The surface we are looking at is made of two helical stretches and the loop between them, on a DUF6538 domain-containing protein from Pseudomonadota. The binder that covers it is a nanobody. Every structure and every effect on binding here comes from a prediction model, so take them as plausible estimates, with nothing measured.

Here is the target: MPKYLCREGSRFLFRRRVPDLLQDRLGCREIYRSLKTTVPKVARQRAAALFLASERVFAMAEVTELTDDDIRAAARHWLAQERWQET

And here is the starting nanobody: QVQLQESGGGLVQAGGSLRLSCAASGRTSSISAMAWFRQTPGKEREFVAAIYLDTGYTLYADSVKGRLTISRGNAKNTVSLQMNVLKPDDTAVYYCAALAEDGVEAKWYWGQGTQVTVSS

Predicted complex (target, then binder):
């Protein structure tokens, strides 16, 4: 089970630490999301999508000329696109 | 792996215009964003503009707002930078960049650059 994929009872969660150098820019220490599923295969697919979305956000956050508002907007753009119905 | 090829650089008088283009090849289906950066000798590479390929949403450095426009080109996996009202300070090597998957990670891939020279 990947490190960012966690179980709380029967439900699965995504948890990923924001790299220390990016925490101030993003305004958080951790990305934390319910995967809205009890099915392990679905949880792995959804967690992988969030992992890649968070990778895109971190790559944008490394661009020093972007403002913190731009970076937080990038976070909303890629992380909020991963939305699911409860399963 | 993504490869990027810039074109359209050259010499132009201050106040003039240029249009840069960049074409991506290789594993282009994984590209989430494309961007332009620029670099003058002795300085770090600086961000100019970016575009999200899924939505067309654009970002600009404050120094170029209103003068430079990034857009998706007519050809697939192509972006352009329309550069208007050029100033000598815009003289730089302009690099195309793509944010793409590398395994489970996302990384910036870089072109070789195209020279833009703005004479006063």
């Amino acid at each position: 089970m990947p490190k960012y994929l966690c179980r709380e009872g029967s439900r699965f969660l995504f948890r990923r630490r924001v790299p220390d150098l990016l925490q101030d820019r993003l305004g958080c220490r951790e990305i934390y999301r319910s995967l809205k599923t009890t099915v392990p295969k679905v949880a792995r697919q959804r967690a992988a999508a969030l992992f890649l979305a968070s990778e895109r956000v971190f790559a944008m956050a490394e661009v020093t000329e972007l403002t913190d508002d731009d970076i937080r907007a990038a976070a909303r753009h890629w992380l909020a696109q991963e939305r699911w119905q409860e399963t | 792996q993504v490869q990027l090829q810039e074109s359209g650089g050259g010499l132009v008088q201050a106040g003039g215009s240029l249009r840069l283009s960049c074409a991506a090849s290789g594993r282009t289906s994984s590209i989430s964003a494309m961007a332009w950066f620029r670099q003058t000798p002795g300085k770090e590479r600086e961000f100019v503009a970016a575009i999200y390929l899924d939505t067309g949403y654009t970002l600009y450095a404050d120094s170029v707002k209103g003068r430079l426009t990034i857009s998706r080109g007519n050809a697939k996996n192509t972006v352009s930078l329309q550069m208007n009202v050029l100033k000598p300070d815009d003289t730089a090597v302009y690099y195309c960049a793509a944010l793409a998957e590398d395994g489970v990670e996302a990384k910036w891939y870089w072109g070789q650059g195209t020279q833009v020279t703005v004479s006063s």

Numbering runs sequentially along each chain, without an antibody scheme. At the outset, the binder's CDR3 lies along the target helix bearing Phe51, Glu55, Arg56, Ala59 and Met60. Framework residues meet the target loop at Val63, Glu65 and Leu66, and CDR2 faces the next helix, at Asp70, Ala74, His77 and Trp78. Each variant is built on the working design, the best so far, and compared with it.

We begin by changing the binder's Thr55 to Gln, Leu59 to Arg and Ala106 to Met. Predicted affinity falls sharply. Thr55 had rested on the target's His77, Leu59 on its Leu66 and Asp70, and Ala106 on its Glu55 and Arg56. All the new side chains are longer and may crowd the interface, but the model cannot place this variant reliably, so that is conjecture.

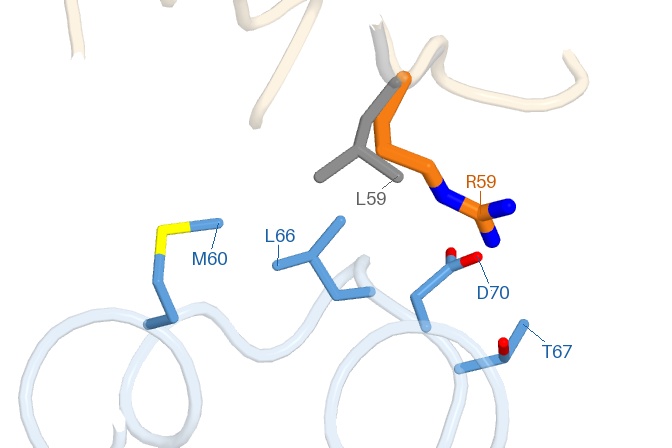
Leu59 to Arg, overlaid on the earlier pose near the target's Leu66 and Asp70, with the old side chain gray, the new one orange and target residues blue. Throughout, dashed lines are the polar contacts of just the one model drawn; a bond that most other predictions lack is treated as absent in the text.

Now take Tyr52 to Leu, Glu101 to Asp and Glu105 to Lys. Predicted binding is improved, and this becomes the working design. Leucine touches the target's Ala74, His77 and Trp78 as tyrosine did, with less bulk, and the binder's Tyr57 now reaches Ala73. Asp101 keeps the salt bridge to the target's Arg56 while letting go of Leu52. Lys105 only grazes the target's Glu55, but it removes an acid from beside an acid. Any of these could be responsible.

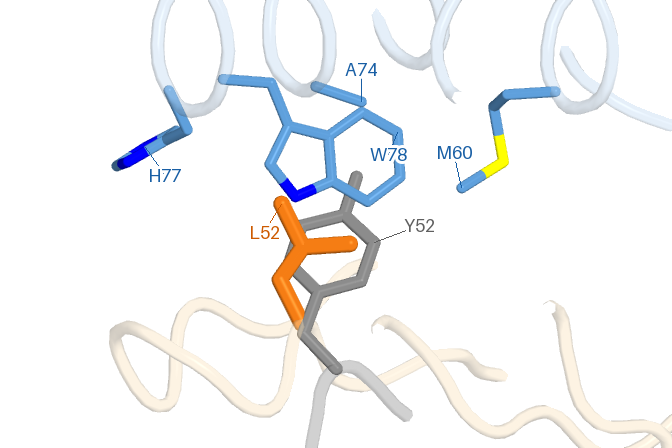
Tyr52 to Leu, beside the target's Ala74, His77 and Trp78.

Next come Leu52 to Val, Val104 to Lys and Ala106 to Trp. This variant is far inferior by the score. The shorter valine no longer reaches the target's Ala74, Lys104 finds no lasting partner, and Trp106 meets the same Glu55 and Arg56 that alanine did. Contacts with the target's Ala73 and Asp70 also disappear, suggesting a looser fit along that helix.

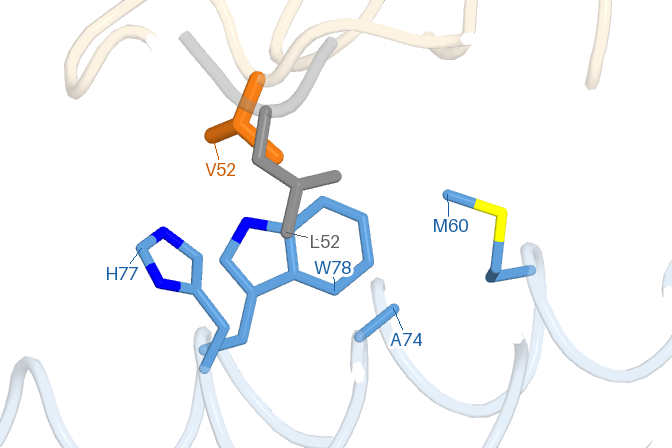
Leu52 to Val, with the target's Ala74, His77 and Trp78.

With Leu52 to Ser, Tyr57 to Ala and Val104 to Tyr, predicted binding is greatly reduced. Serine leaves the target's Ala74 and Trp78 and only brushes His77, while alanine gives up the hold Tyr57 had on Ala73 and His77. Tyr104, like the valine before it, scarcely meets the target. The lost nonpolar surface in CDR2 is the likely cost.

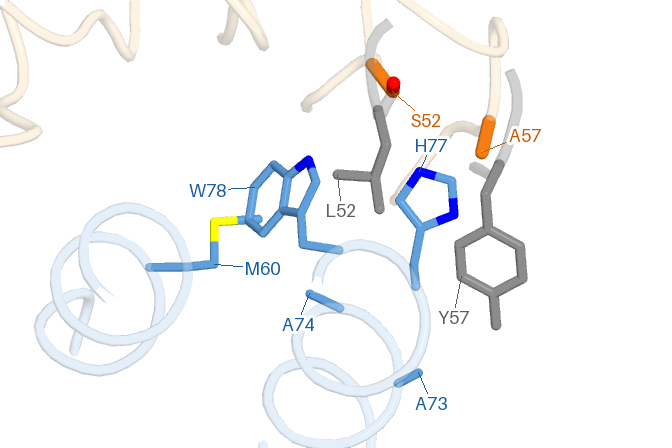
Leu52 to Ser and Tyr57 to Ala, facing the target's Ala73, Ala74, His77 and Trp78.

What about Asp54 to Ile and Leu59 to Asp? Predicted affinity drops steeply. Position 54 trades a glancing contact with the target's Trp78 for one with Gln81. At 59, a leucine that lay against the target's Asp70 becomes a negative charge next to it, and repulsion is a plausible explanation.

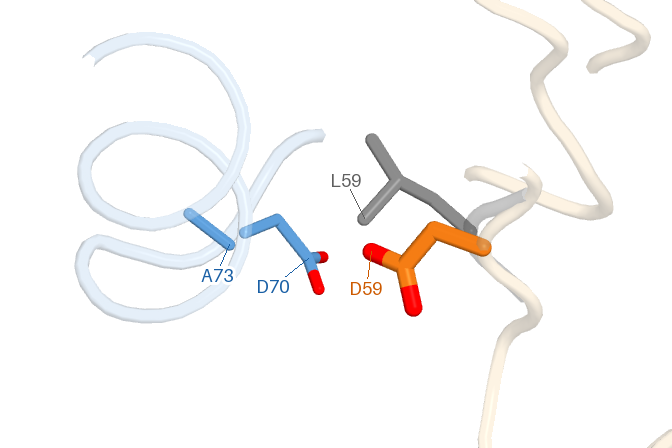
Leu59 to Asp, near the target's Asp70 and Ala73.

We turn to Leu52 to Trp and Leu99 to Arg. The score puts this far below the working design, and no dependable pose emerges. The binder's Leu99 had sat against the target's Arg56, Ala59 and Trp78, so arginine would bring a positive charge into a largely nonpolar spot beside another arginine. Tryptophan may also be too big for the space by Ala74.

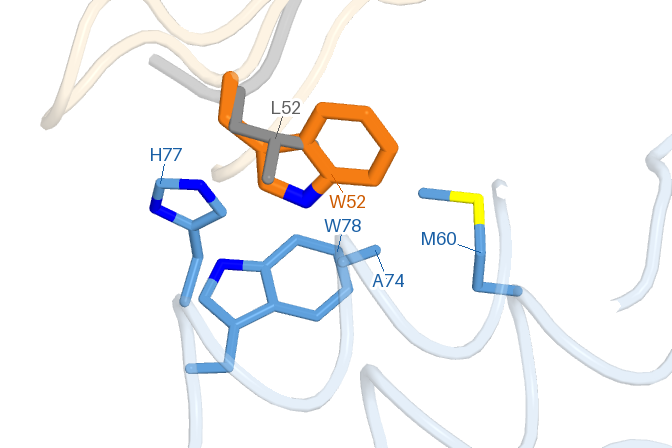
Leu52 to Trp, overlaid on the earlier pose by the target's Ala74, His77 and Trp78.

The next pair is Asp54 to Tyr and Thr55 to Lys. Predicted affinity rises, and both replacements enter the working design. Where the old residues only skimmed the target, Tyr54 lies against His77 and Gln81, and Lys55 leans on His77. That fuller cover may outweigh the lysine's proximity to the target's positive Arg83. The framework contacts also rearrange, losing a salt bridge from the binder's Arg45 to Glu65.

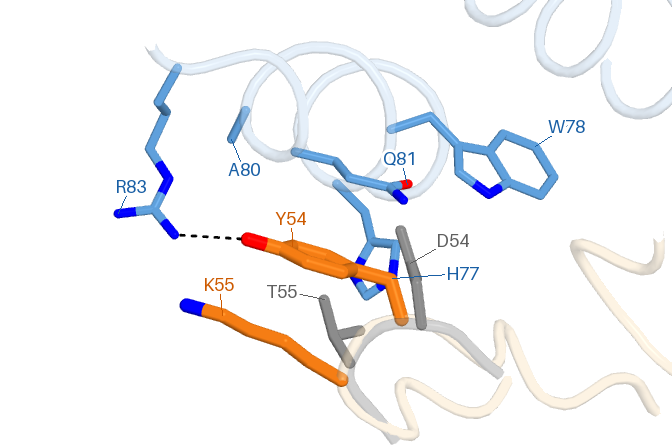
Asp54 to Tyr and Thr55 to Lys, around the target's His77, Gln81 and Arg83.

Then we try Ser32 to Ala, Tyr54 to Asp and Lys105 to Glu. Predicted binding is essentially unchanged, so the working design stays. Ala32 keeps the target's Arg56 but loses Trp78, and Asp54 gives up Gln81 while hydrogen bonding to His77. Position 105 remains at the fringe of the target's Glu55 with either charge. These positions may be tolerant, or their effects may cancel.

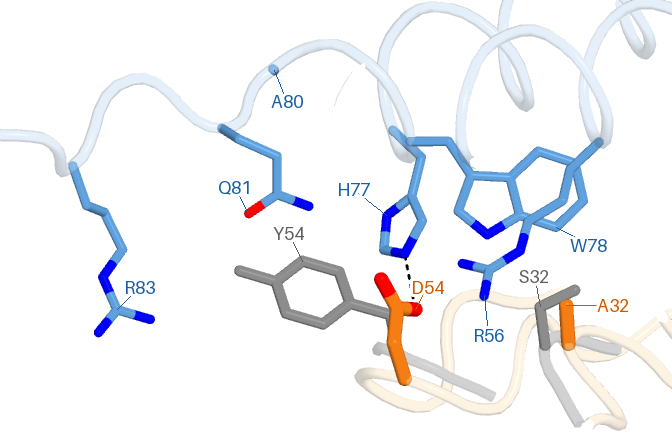
Tyr54 to Asp and Ser32 to Ala, with the target's Arg56, His77 and Trp78.

For Lys55 to Thr together with Tyr57 to Ile, predicted affinity falls. Threonine hydrogen bonds to the target's His77 and avoids the like charge near Arg83, which looks helpful. But isoleucine misses Ala73, which the tyrosine ring reached, and the binder's Tyr54 slips off His77. Those losses may count for more.

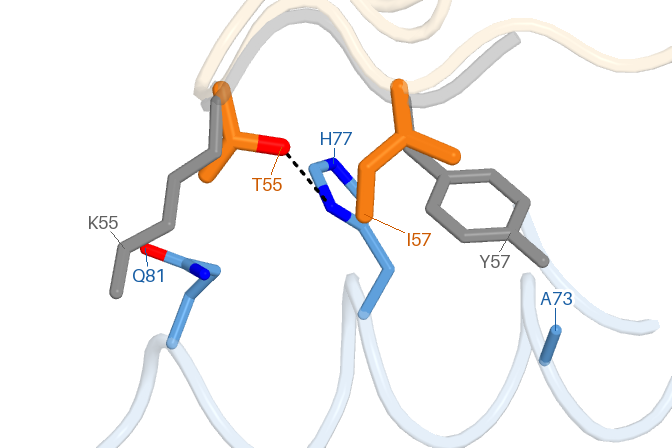
Lys55 to Thr and Tyr57 to Ile, beside the target's Ala73, His77 and Gln81.

Consider Leu52 to Ile and Tyr54 to Phe. The variant is inferior by the score. Both replacements are chemically conservative, yet both lose the target's His77: Ile52 retains Ala74 and Trp78, and Phe54 retains Gln81. Side-chain shape seems to matter around this histidine.

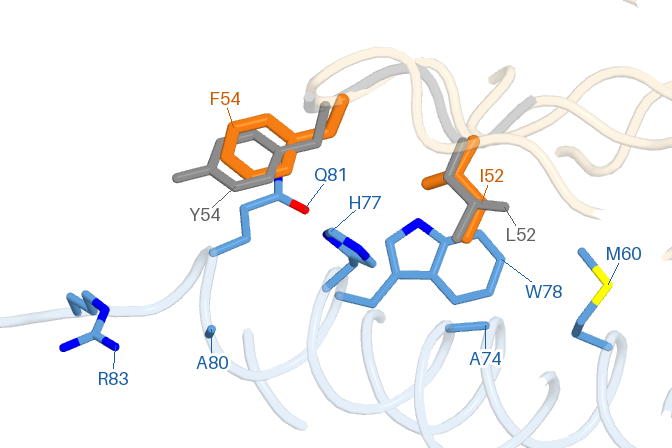
Leu52 to Ile and Tyr54 to Phe, near the target's His77, Trp78 and Gln81.

Now we combine Leu52 to Ser, Gly103 to Phe and Val104 to Ile. Predicted binding is much reduced, and the model settles on no clear arrangement. The binder's Gly103 and Val104 had only skirted the target near its Leu52. Serine again removes the side chain that covered Ala74 and Trp78, though replacing glycine could also strain CDR3.

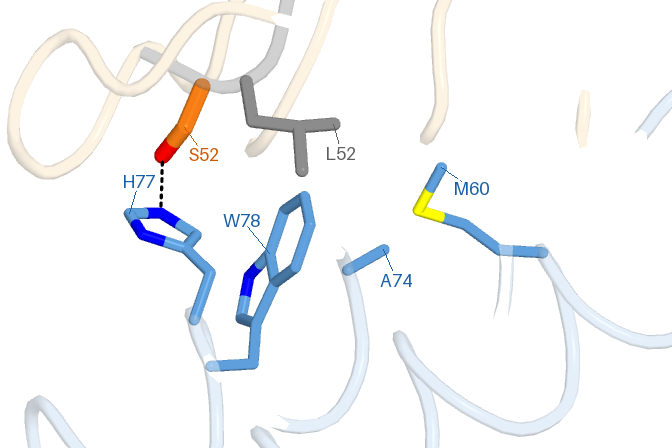
Leu52 to Ser, with the target's Ala74, His77 and Trp78.

Next are Tyr54 to Asp, Asp102 to Glu and Val104 to Tyr. The result is superior by the score and becomes the working design. Asp54 trades the target's Gln81 for a hydrogen bond to His77, and position 102 has no steady partner before or after. Tyr104 now rests against the target's Phe51, which valine only grazed, and the binder's Trp108 gains a hydrogen bond to the backbone of Ala59. The aromatic pairing is an attractive explanation, but it is not isolated. Tyr104 appeared earlier in a losing variant, where CDR2 was trimmed and the ring hardly met Phe51.

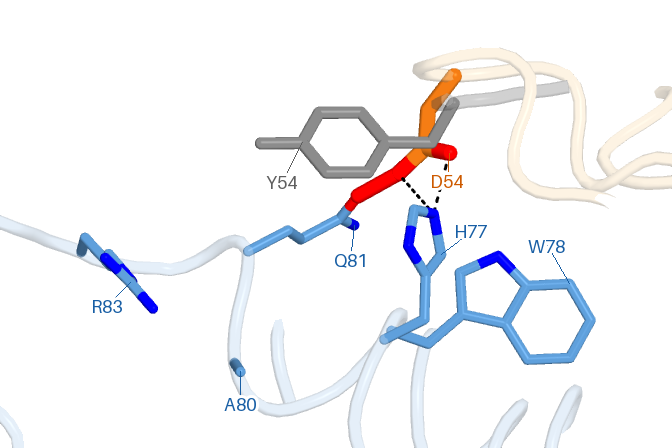
Tyr54 to Asp, near the target's His77, Trp78 and Gln81.

From there we make Leu52 to His, Lys55 to Leu and Leu59 to Asn. Predicted affinity falls a long way, with no trustworthy pose to inspect. Lys55 had lain on the target's His77, and Leu59 had lightly touched the area around Asp70. Putting polar groups in place of both leucines, especially the one against Ala74 and Trp78, may be the trouble.

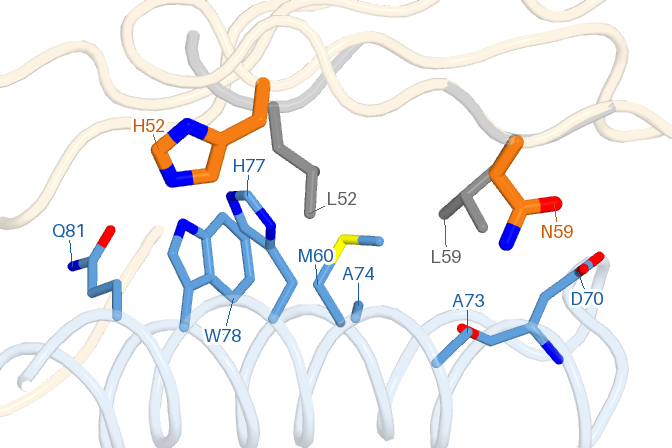
Leu52 to His and Leu59 to Asn, overlaid on the earlier pose near the target's Asp70, Ala74 and Trp78.

In CDR3, take Asp101 to Tyr, Gly103 to Val and Trp108 to Ile. This is far inferior by the score, and its placement is uncertain. Tyrosine cannot form a salt bridge with the target's Arg56. Isoleucine lacks both the ring NH that bonded to the backbone of Ala59 and the broad face that covered Met60 and Val63. Either loss could matter, as could stiffening the loop at 103.

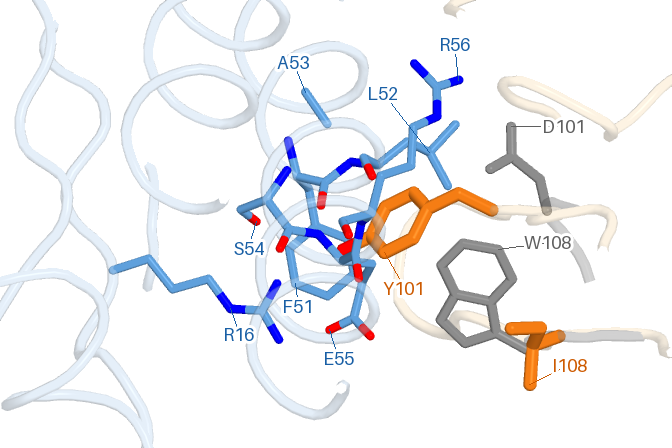
Asp101 to Tyr and Trp108 to Ile, overlaid on the earlier pose along the target helix from Phe51 to Arg56.

Another variant carries Tyr57 to Asn, Asp101 to Gly and Lys105 to Tyr. Predicted binding is heavily reduced, and the model offers no convincing complex. Lys105 was peripheral, so the likelier causes are losing the ring on the target's Ala73 and His77 and the charge paired with its Arg56.

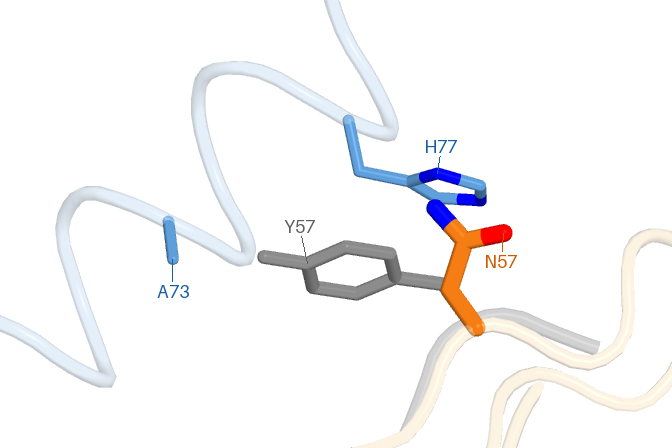
Tyr57 to Asn, overlaid on the earlier pose beside the target's Ala73 and His77.

We move to Lys55 to Asn, Tyr104 to Asp and Ala106 to Lys. There is a large fall in predicted affinity, and the pose is unresolved. Asparagine shortens the side chain that lay on the target's His77, and aspartate puts a charge where a ring met Phe51. Lysine might pair with the target's Glu55, but it would also have to fit beside the positive Arg56.

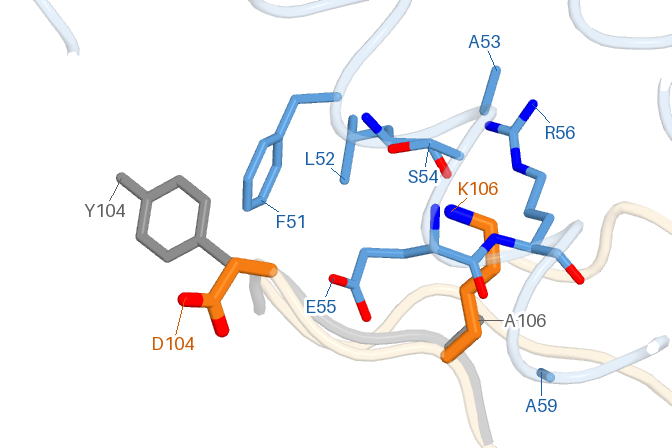
Ala106 to Lys and Tyr104 to Asp, overlaid on the earlier pose near the target's Phe51, Glu55 and Arg56.

With Ser32 to Asn, Tyr57 to His and Asp101 to Asn, predicted binding is reduced. Position 32 still touches the target's Arg56, while His57 keeps His77 but falls short of Ala73. Asn101 is nearly the shape of aspartate, yet has no stable contact, which suggests that the charge is what engages Arg56.

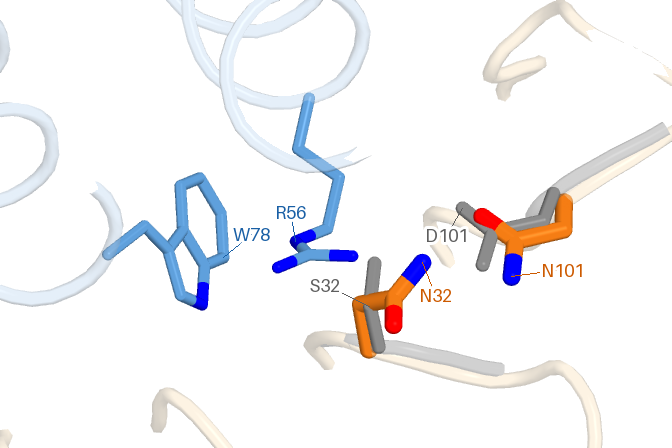
Ser32 to Asn and Asp101 to Asn, with the target's Arg56 and Trp78.

Now for Tyr57 to Ser, Lys105 to Val and Ala106 to Trp. By the score, this is greatly inferior. Trp106 adds contact with the target's Leu52 and a hydrogen bond to Glu55, Ser57 leaves Ala73 and His77 for a hydrogen bond to Gln81, and Val105 loses its slight touch on Glu55. But the whole binder shifts, and its Ser32 and Ala33 come away from Arg56 and Trp78. The new bonds apparently do not make up for the old fit.

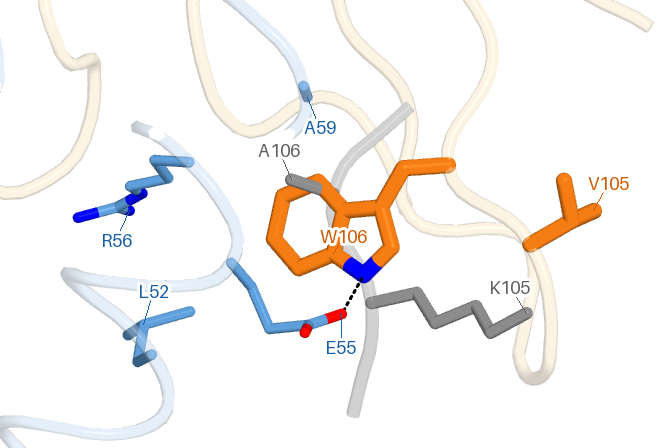
Ala106 to Trp and Lys105 to Val, near the target's Leu52, Glu55 and Arg56.

Then take Leu52 to Met, Tyr57 to Leu and Asp101 to Ala. Predicted affinity falls substantially. Methionine keeps the target's His77 and Trp78 but swaps Ala74 for Met60, Leu57 misses Ala73, and Ala101 leaves Arg56 without its salt bridge. Staying hydrophobic in CDR2 does not preserve its contacts here, though the lost charge may matter as much.

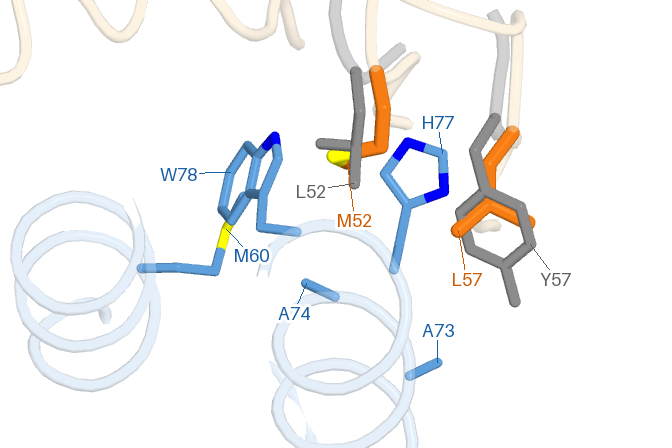
Leu52 to Met and Tyr57 to Leu, facing the target's Met60, Ala73, Ala74 and His77.

The best design overall is therefore the working design from the twelfth variant. It differs from the start by Tyr52 to Leu, Thr55 to Lys, Glu101 to Asp, Asp102 to Glu, Val104 to Tyr and Glu105 to Lys. Its predicted binding is greatly improved over the start, and its interface is modelled with confidence.

Its sequence is: QVQLQESGGGLVQAGGSLRLSCAASGRTSSISAMAWFRQTPGKEREFVAAILLDKGYTLYADSVKGRLTISRGNAKNTVSLQMNVLKPDDTAVYYCAALADEGYKAKWYWGQGTQVTVSS

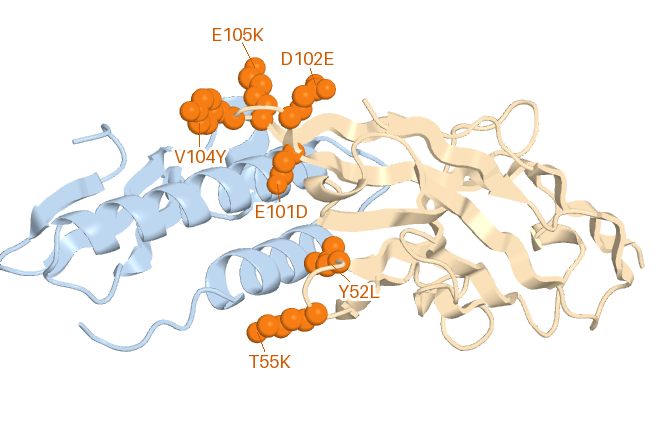
The whole final complex, with the target pale blue, the binder pale orange and the side chains that differ from the start as orange spheres.

So what does this target want? Replacements always came in groups, so we are reading patterns. On the target's Ala73, Ala74, His77 and Trp78, the predictions favor leucine at binder position 52 and tyrosine at 57, whose ring reaches both Ala73 and His77. His77 is also served by lysine at 55 and by either a hydrogen-bonding aspartate or a tyrosine at 54.

On the other helix, they favor an acid at binder position 101 for the target's Arg56, a nonpolar leucine at 99, a small alanine at 106 and probably tyrosine at 104 against Phe51. The binder's Trp108 supplies a hydrogen bond to the backbone of Ala59 and covers Met60 and Val63, while its framework Phe37 and Phe47 meet the target's loop. Binder positions 102 and 105 have little direct contact.

The predictions argue against small, polar or very bulky residues at binder position 52, giving up the tyrosine at 57, neutralizing 101 and enlarging 106. They also caution against placing like charges beside the target's Asp70 or Arg56.